The target was a tyrosyl-tRNA synthetase from the Terrabacteria group, possibly a single domain of it.

Target sequence: MLEFCLGEVTFPVKLAYLLSASGLCPSSSEGRRQIKGGAVRLDGDHLEDINGEYTQPGDLEGKVLQVGKKKFIRFTVD

Starting nanobody, numbered sequentially like the target: QVQLQESGGGLVAAGGSLRLSCAASGNVDTIRTTGWYRQAPGKERELVASINIFGSTKYADSVKGRFTISRDNAKNTVYLAMASLKPEDTAVYYCAAATQYVSPKRPIPPEDFDYWGQGTQVTVSS

Predicted complex (target, then binder):
């Protein structure tokens, strides 16, 4: 599973930005469409807010972001 | 689809300098990491340097302090500036691009890259 280093981003950070920057989606706009379409999960939990935002790395560290059934990344701090 | 075209290779004397260019075309906004690999005869392809969309870079130990990777987003071009060249740097140099983020803190195998250029020869004479 690919890893995404949270040290590379400035918080607060939008969910749609993370989807784009990780390459799970080709753009933030497509990221928002996938959230609205119900395809985005964090540790299996359905994420619904297209304007979702995270304020600190601890909100994400060790968690798995996924789009659909086959696209995954794990957040790391190192 | 993304297409990559290398340029700037050639023959150079030891101690000399070259700058390689990798021009990207097609769906370039989907690129998240670009890297340079090299392969000498009889050896495995090895990472030389990489740069991601955050500007974070990774270098092979053998080139640290001598090579610099950089990116010009306006031209969709990634460069490899090579200084203090040695005969051991002789290889075909390949540009590669990935549409997923690739962490610079882990080994980056060639399999992480989706697109490859055709390669440009660098020959360093003694």
């Amino acid at each position: 599973m690919l890893e995404f280093c949270l040290g590379e981003v400035t918080f607060p950070v939008k969910l749609a930005y993370l989807l784009s920057a990780s390459g799970l989606c080709p753009s933030s706009s497509e990221g928002r469409r996938q959230i609205k379409g119900g395809a985005v999960r964090l540790d299996g939990d359905h994420l619904e807010d297209i304007n979702g935002e995270y304020t600190q790395p601890g909100d994400l560290e060790g968690k798995v972001l996924q789009v659909g059934k086959k696209k995954f990344i794990r957040f790391t701090v190192d | 689809q993304v297409q990559l075209q290398e340029s700037g290779g050639g023959l150079v004397a030891a101690g000399g300098s070259l700058r390689l260019s990798c021009a990207a075309s097609g769906n370039v906004d989907t690129i998240r990491t670009t890297g340079w690999y090299r392969q000498a005869p009889g050896k495995e392809r090895e990472l030389v340097a990489s740069i991601n969309i955050f500007g974070s870079t990774k270098y092979a130990d053998s080139v640290k302090g001598r090579f610099t990777i950089s990116r010009d987003n306006a031209k969709n071009t990634v460069y490899l500036a090579m200084a203090s060249l040695k005969p051991e740097d002789t290889a075909v140099y390949y540009c590669a691009a990935a549409t997923q983020y690739v962490s610079p803190k882990r080994p980056i195998p060639p399999e992480d890259f989706d697109y490859w250029g055709q390669g440009t020869q660098v020959t360093v004479s003694s």

All structures and outcomes here were computed, so they forecast binding and do not measure it.

The first candidate changed serine 103 to glutamate in the binder's CDR3, where the serine had only grazed the target's Glu3 and Cys5. Predicted affinity fell steeply, and the complex could no longer be modelled with confidence. A longer, negatively charged side chain was probably hard to accommodate so close to the carboxylate of Glu3. The starting design remained the incumbent.

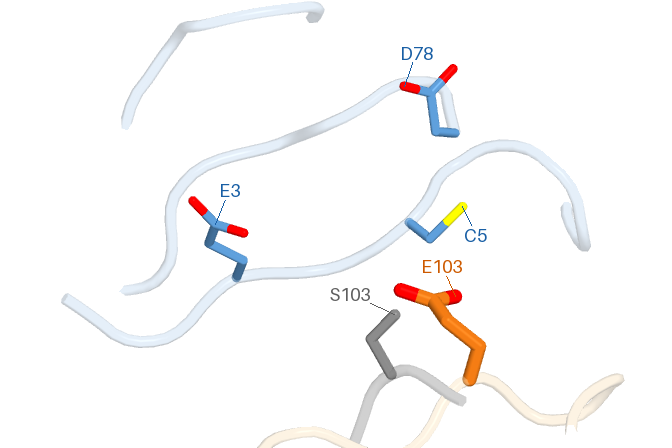
Serine 103 to glutamate, with the old side chain in gray, the new one in orange and the target's Glu3, Cys5 and Asp78 in blue. Here and below, any dashes link polar atoms that lie close in one sampled model; only those that persist from model to model count as bonds in the text.

Another CDR3 substitution, glutamine 100 to proline, replaced a residue that rested against the target's Leu2. This candidate ranked worse and was set aside. Proline still touched Leu2, but elsewhere the binder's Arg32 exchanged its packing against the target's Ala21 for contact with Gly23. Proline restricts the backbone, and it may have reshaped the loop enough to shift the binder on the target.

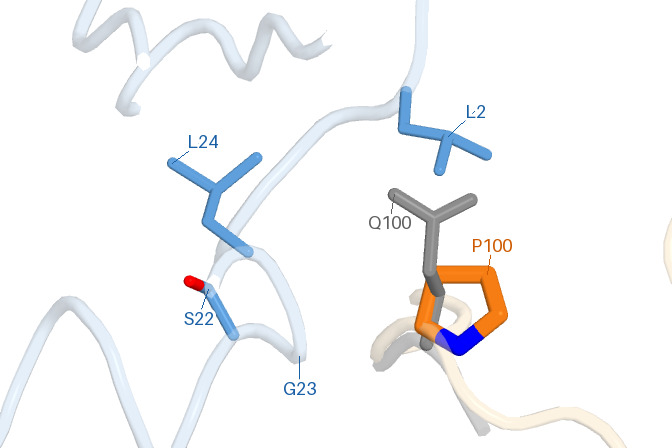
Glutamine 100 to proline, near the target's Leu2, Ser22, Gly23 and Leu24.

In CDR2, asparagine 52 to alanine altered a residue that hydrogen-bonded to Glu8, a helical residue of the target. The substitution was computed to be highly unfavorable, and no reliable binding geometry emerged. A methyl group cannot donate a hydrogen bond as an amide does, so the glutamate presumably lost an important partner.

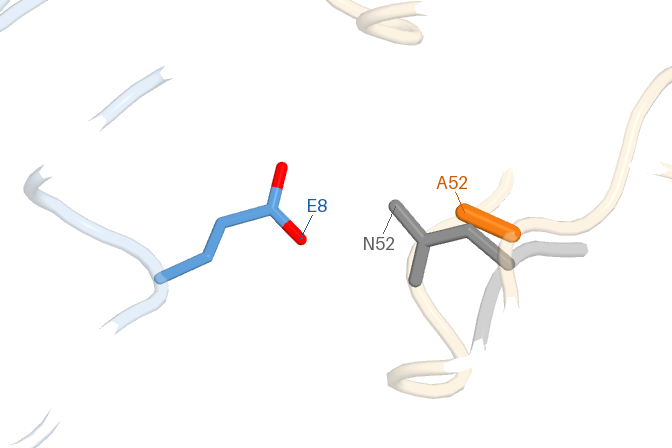
Asparagine 52 to alanine, beside the target's Glu8.

Tyrosine 101 to phenylalanine concerned a well-connected CDR3 residue. The tyrosine lay against the target's Glu3, Phe4, Glu8 and Ser22, hydrogen-bonded to Glu8, and made a main-chain hydrogen bond with the backbone of Ser22. The calculation strongly disfavored the candidate, leaving its placement on the target uncertain. Because phenylalanine lacks only the hydroxyl, the result suggested that the ring alone was insufficient and that the bond to Glu8 mattered greatly.

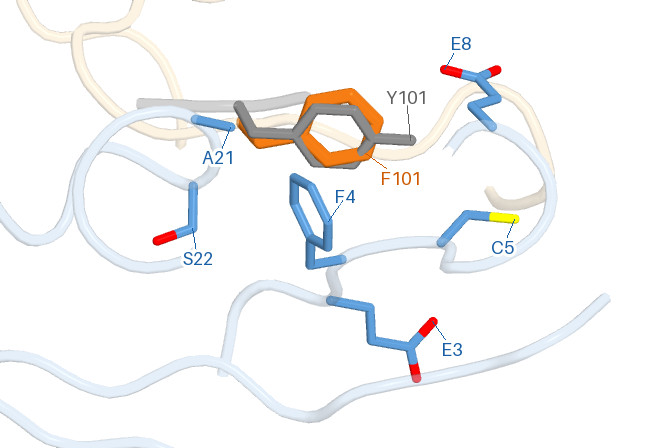
Tyrosine 101 to phenylalanine, among the target's Glu3, Phe4, Cys5, Glu8, Ala21 and Ser22.

Further along CDR3 came proline 104 to serine, at a position that just brushed the target's Glu8. Predicted affinity dropped sharply, and the model found no dependable arrangement of the two proteins. So light a contact hardly explained the loss. Proline may instead have served the binder's own structure, holding the loop in a shape that presented Tyr101 to the target.

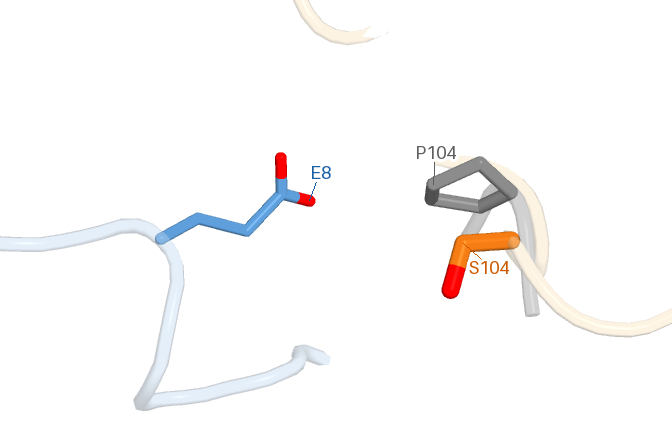
Proline 104 to serine, overlaid on the earlier design's pose near the target's Glu8.

The next candidate carried phenylalanine 54 to tyrosine in CDR2. The original ring nestled against the target's Phe4, Glu8, Val9 and Tyr17, a largely nonpolar patch. The substitution was predicted to impair binding severely, with no trustworthy complex to inspect. An added hydroxyl needs both room and a hydrogen-bonding partner to repay the loss of its surrounding water, and this patch may have offered neither.

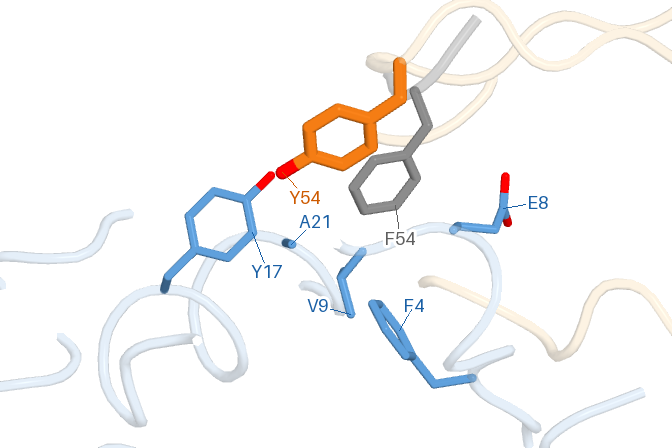
Phenylalanine 54 to tyrosine, superimposed on the earlier pose with the target's Phe4, Glu8, Val9, Tyr17 and Ala21.

Tyrosine 101 to leucine returned to the binder residue that spanned the target's Glu3, Phe4, Glu8 and Ser22. This candidate ranked far worse than the incumbent and could not be positioned with any certainty. Leucine is hydrophobic but shorter and branched, so it probably gave up some of the ring's flat packing in addition to the hydrogen bond with Glu8.

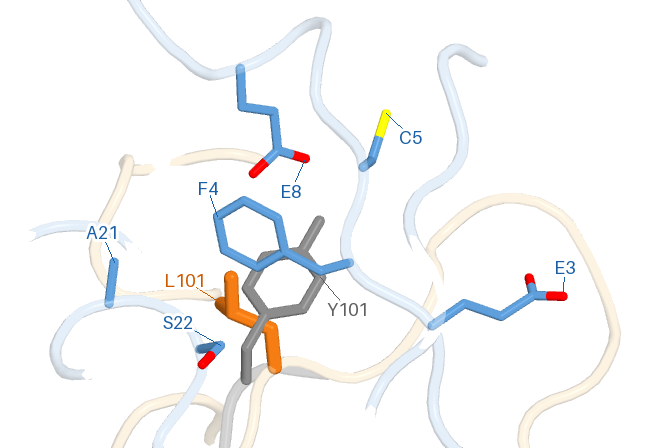
Leucine in place of tyrosine 101, with the target's Glu3, Phe4, Glu8 and Ser22 among the residues drawn.

In CDR1, arginine 32 to histidine replaced a side chain that hydrogen-bonded to the backbones of the target's Ser20 and Pro26, made a further bond to Ser20, and leaned on Ala21. The change was computed to be strongly unfavorable, and the binding mode became unclear. Arginine's long arm ends in a group that can donate to several oxygens at once. The shorter, usually neutral histidine seemed unable to bridge the target's helix and the loop beyond it.

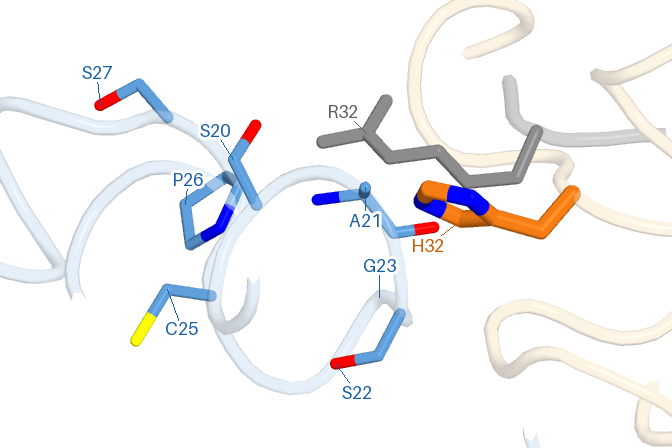
Arginine 32 to histidine, alongside the target's stretch from Ser20 to Gly23 and from Cys25 to Ser27.

Isoleucine 53 to serine changed a CDR2 residue that sat against the target's Ala21. Predicted affinity fell by a wide margin. The serine made no lasting contact with the target, and the binder's Arg32 also lost its packing on Ala21. The isoleucine had apparently covered the alanine's methyl group and helped to seat the arginine, tasks for which a small polar residue was poorly suited.

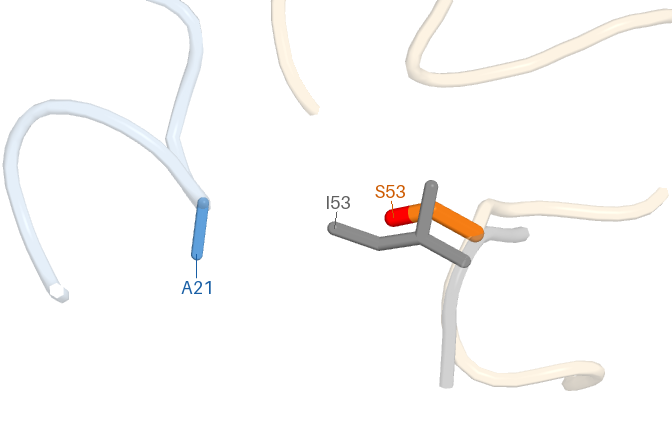
Isoleucine 53 to serine, next to the target's Ala21.

With proline 104 to alanine, the CDR3 residue that skimmed the target's Glu8 was varied again. The calculation heavily disfavored this candidate, whose orientation on the target was left unresolved. Since a small nonpolar replacement fared as poorly as a small polar one, the likelier cause in both cases was the loss of proline's ring and its constraint on the backbone.

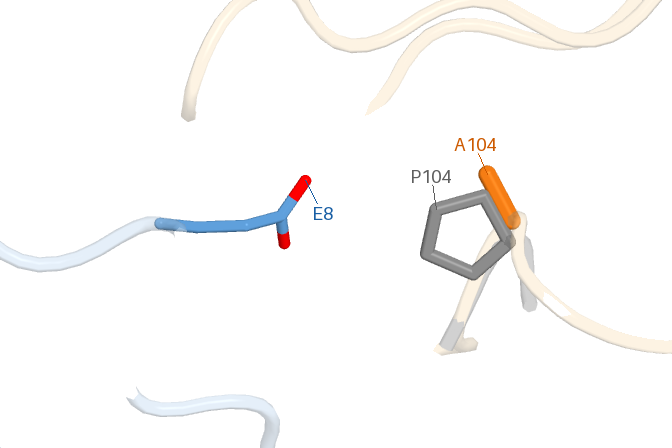
Proline 104 to alanine, with the target's Glu8.

Near the end of CDR3, aspartate 112 to tyrosine replaced a residue in only fleeting contact with the target's Leu2. Predicted affinity rose, and the candidate became the new incumbent. The tyrosine packed against Leu2, which the binder's Gln100 also touched. A broad aromatic ring is a more natural neighbor for leucine than a short carboxylate, so the gain plausibly came from covering more hydrophobic surface. Removing a negative charge from a binder that faced an acidic site may also have helped.

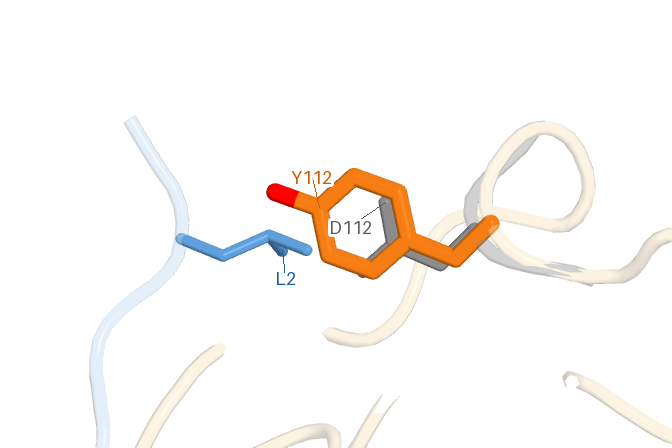
Aspartate 112 to tyrosine, beside the target's Leu2.

On this new background, which carried Tyr112, serine 103 to threonine revisited the binder's glancing contact with the target's Glu3 and Cys5. The candidate ranked far worse. Threonine touched the same residues just as lightly, so the contacts gave no explanation. Taken with the glutamate result, it hinted that this part of the loop had little tolerance for anything larger than serine.

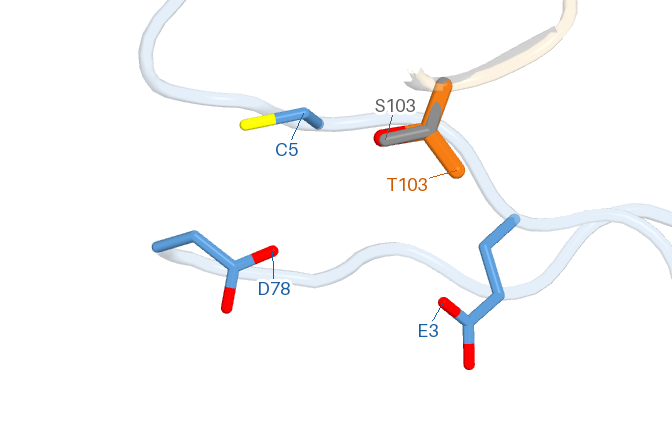
Serine 103 to threonine, near the target's Glu3, Cys5 and Asp78.

Serine 56 to histidine altered another of the CDR2 residues that hydrogen-bonded to the target's Glu8. The substitution was predicted to impair binding and was not kept. Histidine preserved a hydrogen bond to Glu8 and added packing against it, so no lost contact accounted for the decline. The bulkier ring may have bonded at a poorer angle or crowded the other groups around the carboxylate.

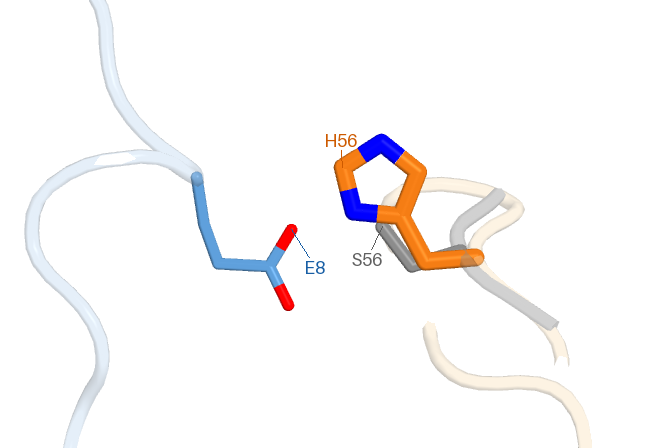
Serine 56 to histidine, at the target's Glu8.

Valine 102 to isoleucine involved a CDR3 residue that had no persistent contact with the target. This candidate was favored by the calculation and took over as the incumbent, carrying both Ile102 and Tyr112. Isoleucine made no regular contact with the target either, leaving the gain unexplained by the interface. Its extra carbon might have improved packing within the binder and steadied the adjacent Tyr101.

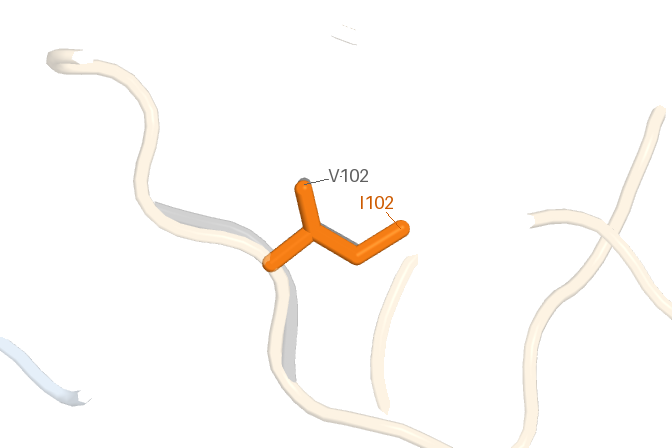
Valine 102 to isoleucine, with no target residue near enough to be drawn.

Tyrosine 101 to aspartate was then tried at the binder position that packed against the target's Glu3, Phe4, Glu8 and Ser22 and hydrogen-bonded to Glu8 and Ser22. Predicted affinity fell drastically, and no credible complex was obtained. Like phenylalanine and leucine, aspartate lacked the hydroxyl that presumably served Glu8. It also removed the ring and brought a negative charge toward the target's glutamates, which would be expected to repel it.

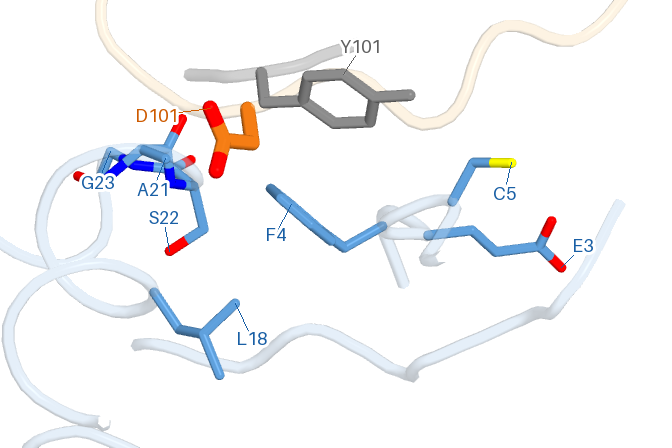
Tyrosine 101 to aspartate, laid over the earlier pose near the target's Glu3, Phe4, Cys5, Leu18 and Ser22.

Phenylalanine 54 to lysine replaced the CDR2 ring that, in the incumbent, lay against the target's Phe4, Glu8 and Val9. The substitution was computed to be very unfavorable, and the model could not settle the binder on the target. Although lysine might in principle have paired with Glu8, a flexible charged chain was probably a poor match for Phe4 and Val9. Both replacements at this position had introduced a polar group where the surface seemed to prefer plain hydrocarbon.

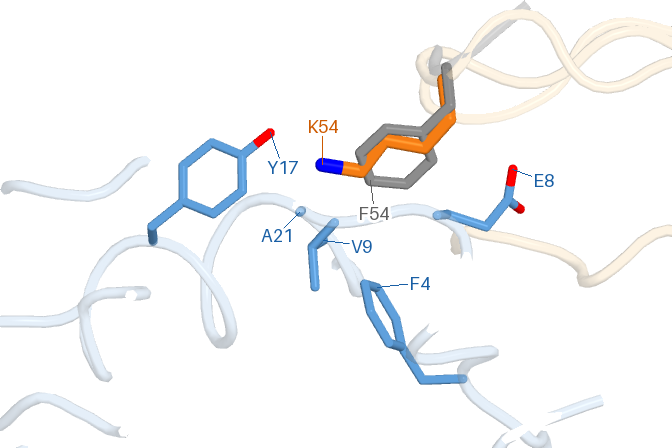
Phenylalanine 54 to lysine, placed on the earlier pose among the target's Phe4, Glu8, Val9, Tyr17 and Ala21.

Arginine 32 to leucine exchanged the CDR1 residue that hydrogen-bonded to the target's Ser20 and Pro26 and rested on Ala21. The candidate ranked far below the incumbent. Leucine merely skirted the target from Ser20 to Gly23, without any of the hydrogen bonds, and the binder's Arg106 lost its packing against the target's Glu3. As with histidine, the likely deficit was the reach and hydrogen-bonding capacity of arginine, for which a nonpolar side chain offered no compensation.

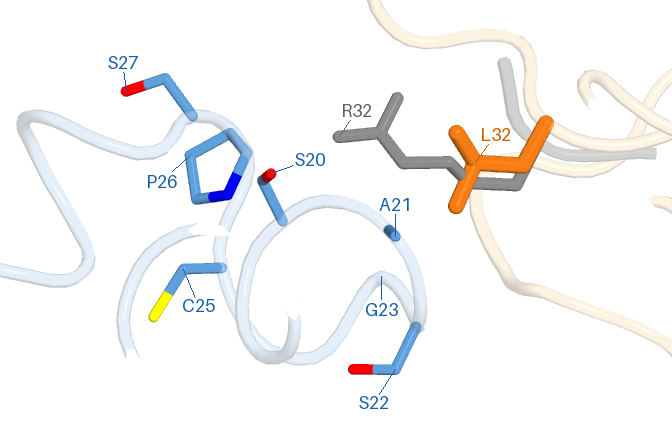
Arginine 32 to leucine, facing the target's Ser20, Ala21, Ser22, Gly23 and Pro26.

The best design overall combined aspartate 112 to tyrosine with valine 102 to isoleucine. It ranked far better than the starting nanobody, and its interface was predicted with confidence.

Final sequence: QVQLQESGGGLVAAGGSLRLSCAASGNVDTIRTTGWYRQAPGKERELVASINIFGSTKYADSVKGRFTISRDNAKNTVYLAMASLKPEDTAVYYCAAATQYISPKRPIPPEYFDYWGQGTQVTVSS

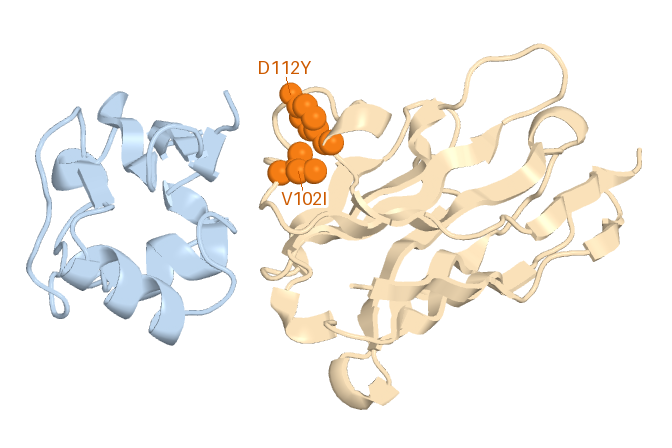
The whole final complex, with the target in pale blue, the binder in pale orange and the side chains that differ from the start as orange spheres.

The predictions favored a binder that surrounded the target's Glu8 with well-fitted hydrogen-bond donors: Asn52, the small Ser56 and Tyr101, whose hydroxyl appeared essential. They also favored Arg32 for reaching the backbones of the target's Ser20 and Pro26. Nonpolar surface was best met in kind, with the binder's Phe54 against Phe4 and Val9, Ile53 against Ala21, and the aromatic Tyr112 joining Gln100 at Leu2. The binder's Arg106 formed a salt bridge with the target's Glu3, and its Lys105 lay against Asp78, although neither was varied.

Within CDR3, the calculations preferred Ile102, Ser103 and Pro104, perhaps for the shape they gave the loop, since they had little or no contact with the target. The changes to avoid, by these predictions, were acidic residues near the target's glutamates, polar groups at binder positions 53 and 54, extra bulk at 56 or 103, proline at 100, and any of the tested replacements for Arg32, Asn52, Tyr101 or Pro104.